The target was a glutaredoxin-like protein from Saccharomycetaceae.

Target sequence: MIQRVFSRSIHYSRPAQNLNNVRLTLFSKANCGLCTKAKTVLSSVLEEDKYKDKVQLNLIDIDSPNNKEWWDKYCFDIPVLHIENNKSGEISKIFHKMTESEVKDGIHEME

Starting nanobody, numbered sequentially along the chain: QLQLVESGGGLVQAGGSMRLSCAASGTISDYAVGWHRQAPGKQRELVARIIDDDPVYDDSVKGRFTISRDNTKNTVYLQMNSLKVEDTAVYYCAASERGRIFSTRSFKYWGQGTQVTVSS

In silico complex, binder last:
């Protein structure tokens, strides 16, 4: 046999499985400059192959009539990002402003 | 290594007010600074955090507590009003070079804590 374990070494470039447990929810509204910036940041993160199709983003418009409870909670704090582990139910939050680095850190803390 | 020292704790009656101070050994303008508390038998919780001039509060203290800072004094304050018995805890100042994530585990540098006791 000419192949060695070295030629079959495992590459750890893809941390795939734990990301499936992470869900993002962005609480926002129309005509909100910080909300637009947050959406741009989240879109950029979720376009990366590492996250694309693994980390789901839900958008909640707090001004929608069905979302009164979220309006009561967050109307003075939007945008708010929830980063949730679906299995444990643990939630971390980012308020007002966020960077790609902060979003990624939050995702990996929850996976 | 950034060092943090809390002061201003003590005994106060319910409904009263108290101001905590967190003095830093160096420049804090680039840090997230947060006040955390730990009641007996409970997990430590982040109650307020400030980055630049952007404060964020836990729901349990919103409207009663105010976090602020004075960069010329390298000091962060927690003004606590309308104190309740359930606010009784050791209060810790902490800082992180990162961190808009509202969580105790985001913080790297910790003070020793100051006791706040609210009597009924």
């Amino acid at each position: 046999m000419i192949q060695r374990v070295f030629s079959r070494s495992i590459h750890y470039s893809r941390p795939a499985q734990n990301l499936n447990n992470v869900r993002l929810t962005l609480f926002s509204k129309a005509n909100c400059g910080l909300c637009t910036k947050a959406k741009t940041v989240l879109s950029s993160v979720l376009e990366e192959d590492k996250y694309k199709d693994k980390v789901q983003l839900n958008l909640i418009d707090i001004d929608s009539p069905n979302n009164k409870e979220w309006w009561d909670k967050y109307c003075f704090d939007i945008p708010v990002l929830h980063i949730e582990n679906n299995k444990s139910g643990e939630i971390s939050k980012i308020f007002h402003k966020m960077t790609e680095s902060e979003v990624k850190d939050g995702i990996h803390e929850m996976e | 290594q950034l060092q943090l020292v809390e002061s201003g704790g003590g005994l106060v009656q319910a409904g009263g007010s108290m101001r905590l101070s967190c003095a830093a050994s160096g420049t804090i303008s680039d840090y997230a600074v947060g006040w955390h508390r730990q009641a007996p038998g409970k997990q430590r919780e982040l109650v307020a955090r400030i980055i630049d001039d952007d404060p964020v509060y836990d729901d349990s203290v919103k409207g009663r507590f105010t976090i602020s800072r004075d960069n010329t004094k390298n000091t962060v304050y927690l003004q606590m009003n309308s104190l309740k018995v359930e606010d009784t805890a050791v209060y810790y100042c902490a800082a992180s070079e990162r961190g808009r994530i509202f969580s105790t585990r985001s913080f790297k540098y910790w003070g020793q804590g100051t006791q706040v006791t609210v009597s009924s």

All structures and binding changes described here were computed, not measured.

The first mutant, I101Y, was predicted to underperform the starting design by a wide margin. In the binder's CDR3, Ile101 had rested against the target's strand residue Ile94 and helix residue Asp105. Tyrosine kept Ile94 but left Asp105, instead touching Glu102 and Gly106 and hydrogen bonding to their backbones. Those bonds apparently did not make up for a poorer fit of the large ring, and the starting sequence remained the working design.

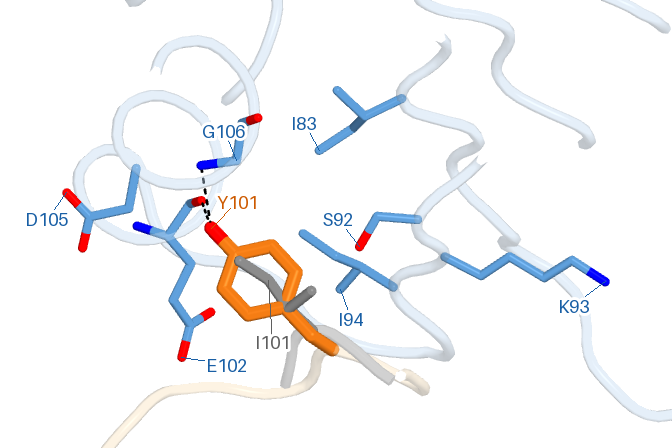
I101Y, with the old side chain in gray, the new one in orange and target residues in blue, including Ile94, Glu102, Asp105 and Gly106. Each close-up shows one of several predicted models, with close polar atoms joined by dashes; some don't hold up in repeat predictions, and the text doesn't count them.

Set against the working design, the S106R mutant had superior predicted binding. Ser106 in CDR3 had made no lasting contact, whereas the longer, positively charged arginine formed a salt bridge with target Glu109. Elsewhere, binder Arg100 gained a salt bridge to target Glu102, binder Lys62 gained a hydrogen bond to the backbone of target Lys73, and binder Arg98 lost its bridge to target Asp105. Added positive charge probably suited this acidic helix, and S106R was carried forward.

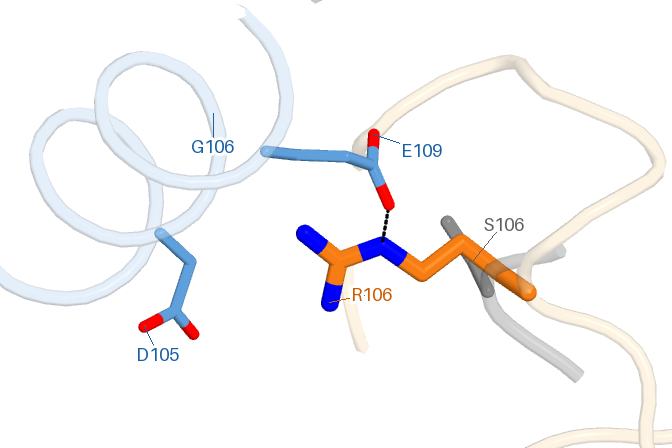
S106R beside target Asp105, Gly106 and Glu109.

Following I101M, the binder was expected to bind much more weakly. Methionine still met target Ile94 but exchanged Asp105 for Ser92 and Gly106, and binder Arg100 lost its salt bridge to target Glu102. Methionine is hydrophobic but unbranched and flexible, so the result suggested that shape mattered here as well as nonpolar character. Ile101 was kept.

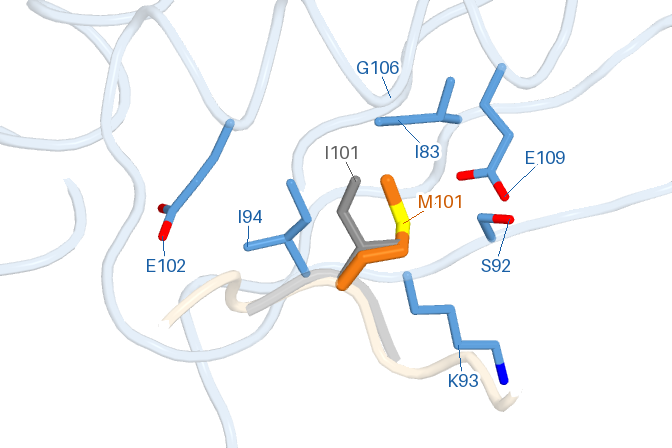
I101M with target residues including Ser92, Ile94, Glu102 and Gly106.

V56P was a large loss for predicted binding. Val56 in CDR2 had lain against the ring of target Phe95. The mutant could not be placed reliably on the target, so its contacts were unknown. Proline restricts the backbone and lacks an amide hydrogen, which may have distorted this part of CDR2. The replacement was dropped.

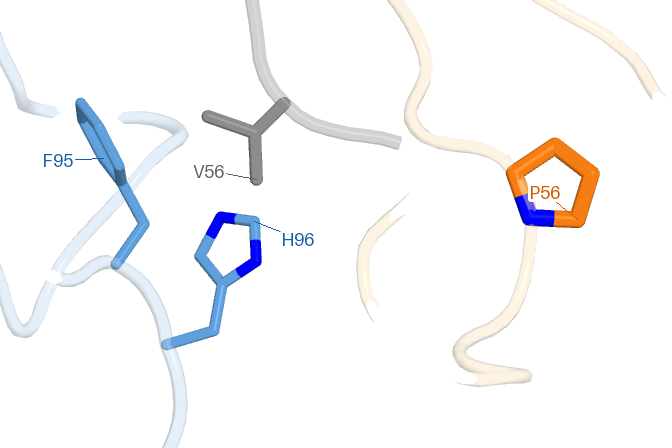
V56P laid onto the earlier design's pose, near target Phe95 and His96.

For the I101F mutant, modelled binding deteriorated sharply. Phenylalanine touched target Ile94 and Gly106 but gave up isoleucine's contact with Asp105, and binder Arg100 lost its backbone hydrogen bond to target Glu102. A ring without a hydroxyl thus also fared badly, which pointed to size or shape more than polarity. The working design was unchanged.

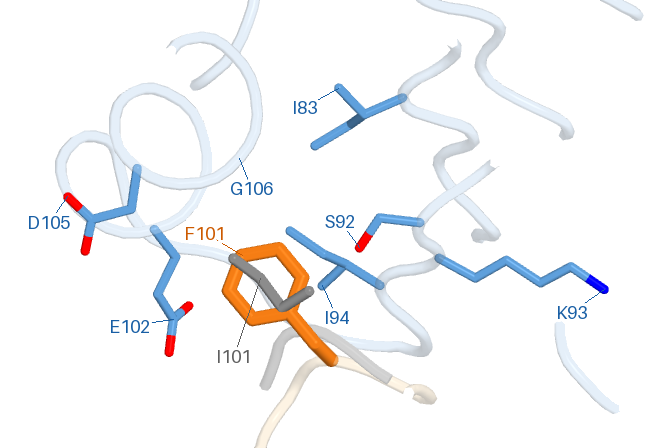
I101F with target residues including Ile94, Asp105 and Gly106.

I101Y, now made with Arg106 present, fell far short of the working design in predicted binding. Tyrosine again touched target Ile94 and Glu102, hydrogen bonded to the Glu102 backbone and left Asp105. Binder Arg106 settled against target Glu109, but binder Arg100 lost its salt bridge. Isoleucine stayed, its compact, branched shape seemingly a better fit between the target's strand and helix.

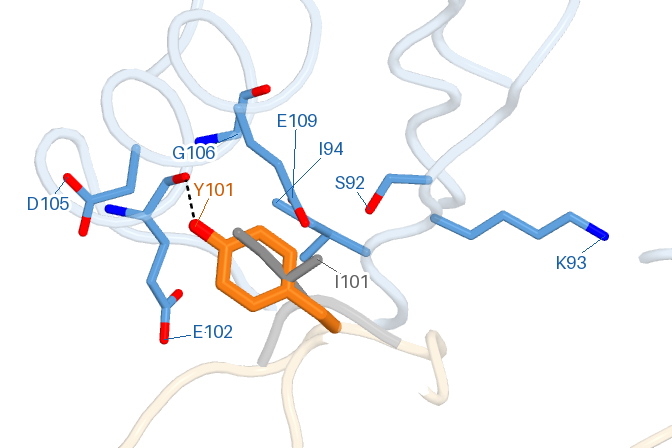
I101Y with target residues including Ile94, Glu102, Asp105 and Glu109.

When the R100Y mutant was compared with the working design, its computed binding was inferior. Like the CDR3 arginine, tyrosine lay against target Lys97 and Glu102 and made the backbone hydrogen bond to Glu102, but it could not form the salt bridge. Binder Ile101 shifted from target Asp105 to Glu102, while binder Arg106 gained a bridge to Asp105. That new pairing apparently did not compensate, and Arg100 was retained.

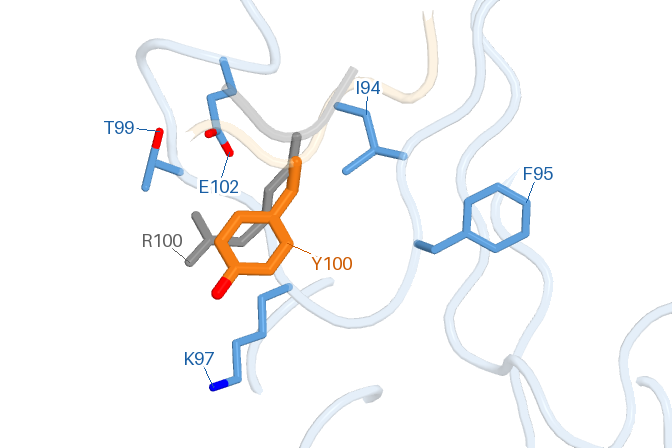
R100Y with target residues including Lys97, Thr99 and Glu102.

After R98N, the binder was predicted to hold the target more weakly. Arg98 in CDR3 had by now only grazed target Glu102, and asparagine made no persistent contact. Binder Arg100 gained a contact with target Ile94 but lost its backbone hydrogen bond to Glu102. Arg98 may have helped indirectly, through loop shape or its charge near an acidic surface, and it stayed.

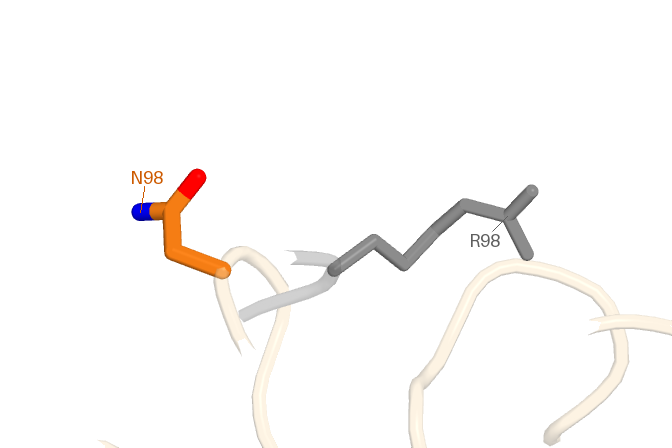
R98N, with no target residue close enough to be drawn.

V56I came at a heavy cost to computed binding. Isoleucine preserved valine's contact with target Phe95 and also reached His96, so the contacts alone did not explain the loss. The site may have had little room for an extra carbon. Val56 remained in the working design.

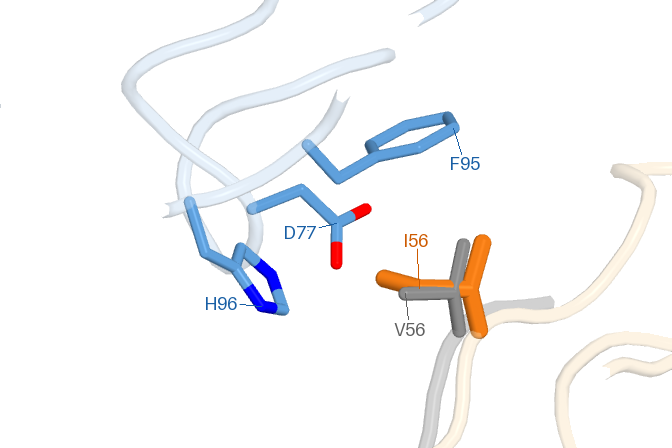
V56I beside target Asp77, Phe95 and His96.

For the D54N mutant, binding was predicted to deteriorate greatly. Asp54 in CDR2 had touched and hydrogen bonded to target His96, whereas the similarly sized but neutral asparagine had no stable contact. New hydrogen bonds ran from binder Ser103 to target Ser92 and from binder Arg100 and Arg105 to the backbones of target Lys97 and Glu109. Meanwhile, binder Lys62 and Arg100 lost their hydrogen bonds with target Lys73 and Glu102. The carboxylate seemed important for holding His96, and Asp54 was kept.

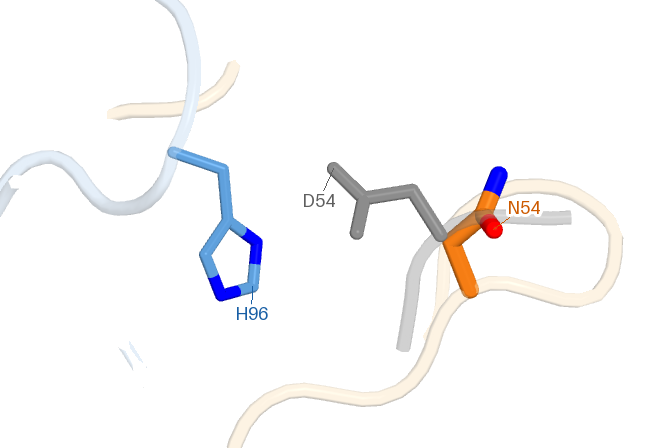
D54N beside target His96.

R106E underperformed the working design in the predictions. In place of arginine's salt bridge, it put a negative charge close to target Glu109, and binder Arg100 also lost its bridge to target Glu102. Repulsion was a likely cause, consistent with arginine having done better here than neutral serine. The replacement was discarded.

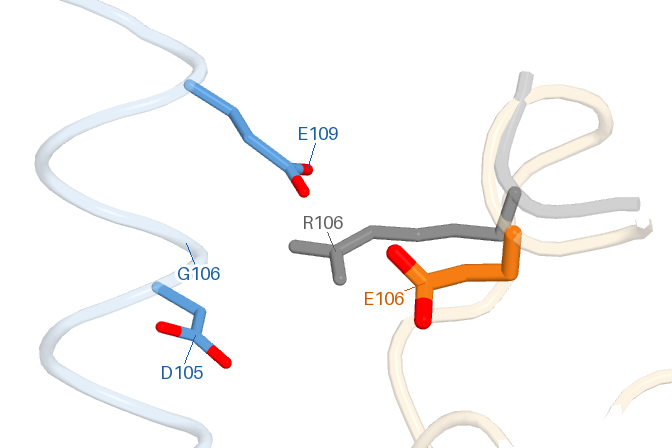
R106E beside target Asp105, Gly106 and Glu109.

Against the working design, the R105Y mutant showed far inferior modelled binding. Arg105 in CDR3 had formed a salt bridge with Glu90 on a target strand, which neutral tyrosine could not reproduce. No dependable placement emerged for the mutant, so the missing bridge was only a plausible explanation. Arg105 stayed.

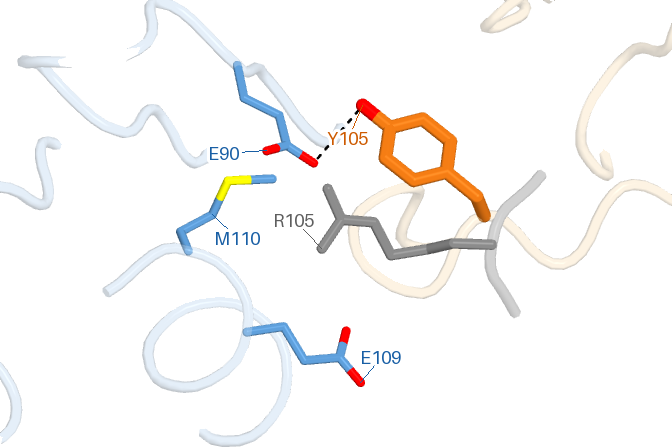
R105Y with target Glu90, Glu109 and Met110.

Following F102T, the binder was computed to bind much more weakly. Like the CDR3 phenylalanine, threonine made a main-chain hydrogen bond with the backbone of target Lys93 and touched Phe95. Binder Ser103 gained contact with target Ser92, and binder Arg105 and Arg106 added contacts with target Glu109, but binder Arg100 lost its salt bridge. A small polar side chain probably covered Phe95 less well than an aromatic ring, and Phe102 was retained.

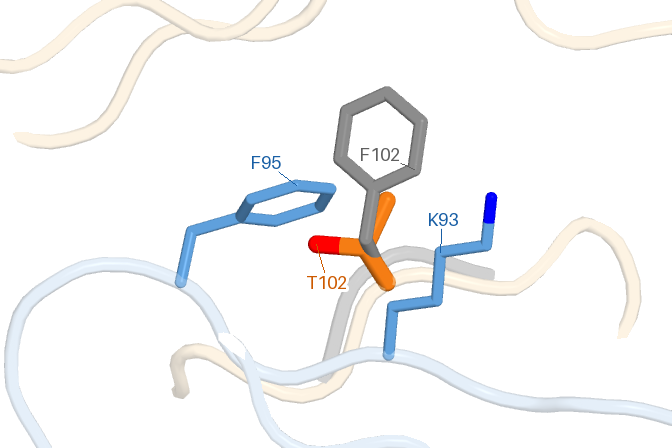
F102T beside target Lys93 and Phe95.

R98S was a major loss for predicted binding. Arginine's glancing contact with target Glu102 disappeared, as did the salt bridge from binder Arg100 to that residue. As with asparagine, a short neutral side chain here altered how Arg100 met the target, again suggesting a supporting role for Arg98. The replacement was not adopted.

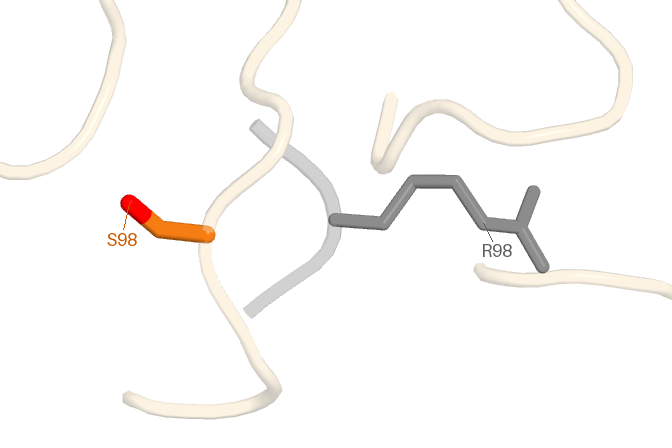
R98S, with no target residue near enough to appear.

For the G99S mutant, predicted binding improved. Serine, like the CDR3 glycine before it, only brushed target Glu102, but binder Arg105 gained a hydrogen bond to the backbone of target Glu109. Serine allows fewer backbone conformations than glycine and may have steadied the loop. G99S joined S106R in the working design.

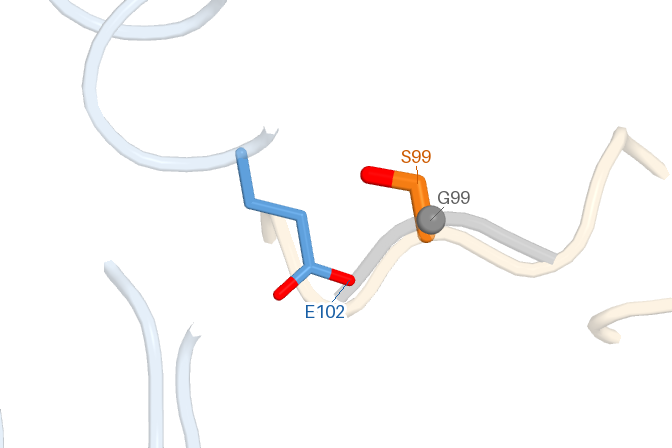
G99S beside target Glu102.

I51L was predicted to outperform the working design. Neither isoleucine nor leucine at this CDR2 position kept contact with the target, and the contact gained was some way off, where binder Arg106 came to rest against target Glu109. A change in the nanobody's internal packing was possible, though the contacts did not establish a cause. I51L was carried forward.

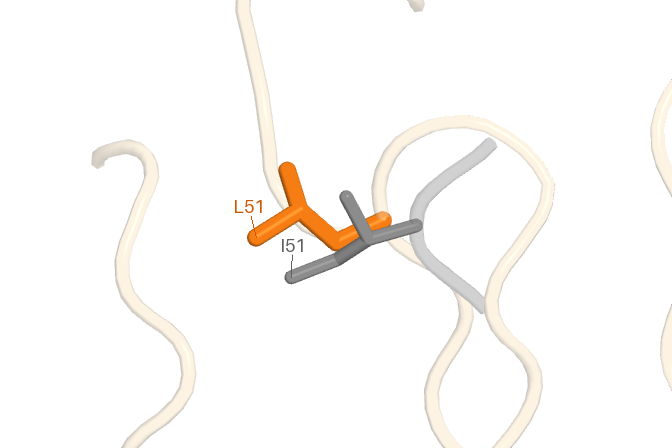
I51L, with no target residue within drawing distance.

R100Y was set against the working design that now included Ser99 and Leu51, and its computed binding was far inferior. Tyrosine retained the packing and backbone hydrogen bond with target Glu102, but lost the salt bridge and, this time, the contact with target Lys97. Binder Ile101 again moved from target Asp105 to Glu102. Both tests suggested a preference for a long, positive side chain, and Arg100 stayed.

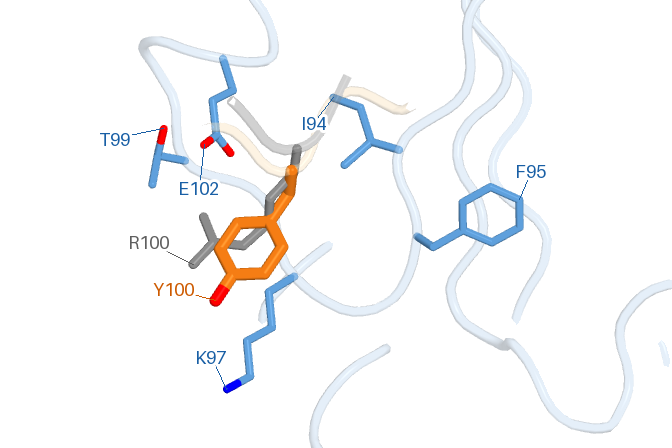
R100Y with target residues including Ile94, Lys97 and Glu102.

With R98N made in this same working design, the binder was expected to bind much more weakly. Neither arginine nor asparagine held a steady contact, and binder Arg106 even gained a salt bridge to target Asp105, so the contacts did not account for the drop. Longer-range attraction or support of CDR3 remained possible roles for Arg98, which was kept.

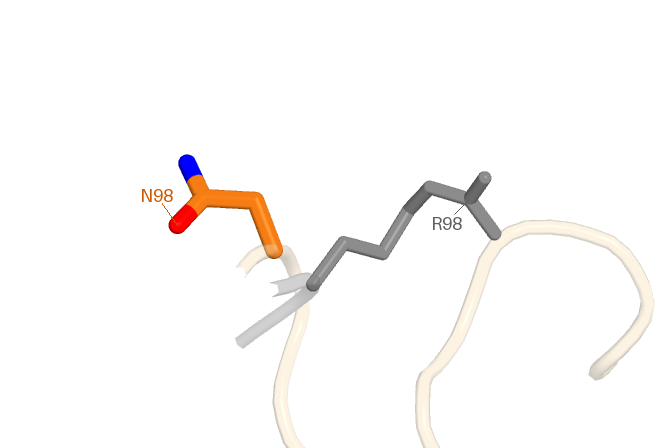
R98N, shown without target residues because none lay close enough.

The best design overall was I51L/G99S/S106R. Its predicted binding was far better than that of the starting nanobody, and its interface was modelled with confidence.

Final sequence: QLQLVESGGGLVQAGGSMRLSCAASGTISDYAVGWHRQAPGKQRELVARILDDDPVYDDSVKGRFTISRDNTKNTVYLQMNSLKVEDTAVYYCAASERSRIFSTRRFKYWGQGTQVTVSS

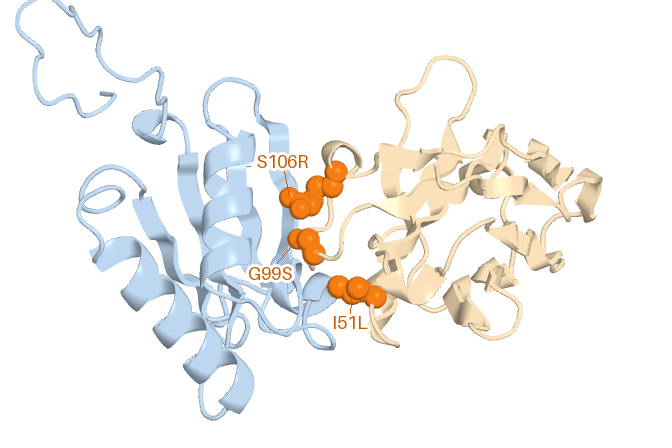
The final complex, with the target in pale blue, the binder in pale orange and the side chains changed by I51L/G99S/S106R as orange spheres.

Overall, the predictions favored a positively charged CDR3 facing the target's acidic residues, with binder Arg100, Arg105 and Arg106 paired with target Glu102, Glu90 and Glu109, respectively. Alongside these, they favored closely fitted hydrophobic side chains: a branched Ile101 against target Ile94 and Asp105, and a small Val56 and aromatic Phe102 against target Phe95, with the Phe102 backbone bonded to that of target Lys93. Binder Asp54 was preferred over its neutral amide at target His96. Framework residues Asp59 and Lys62 met target Lys73 and Asp77 but were never varied. Binder Arg98, Ser99 and Leu51 were favored despite having little or no direct contact.

The predictions argued against removing the CDR3 arginines, placing an acid next to target Glu109, or changing the binder to an aromatic residue or methionine at 101, threonine at 102, or proline or isoleucine at 56. Added contacts often came with weaker predicted binding, so matching charge and shape appeared to be the better guide.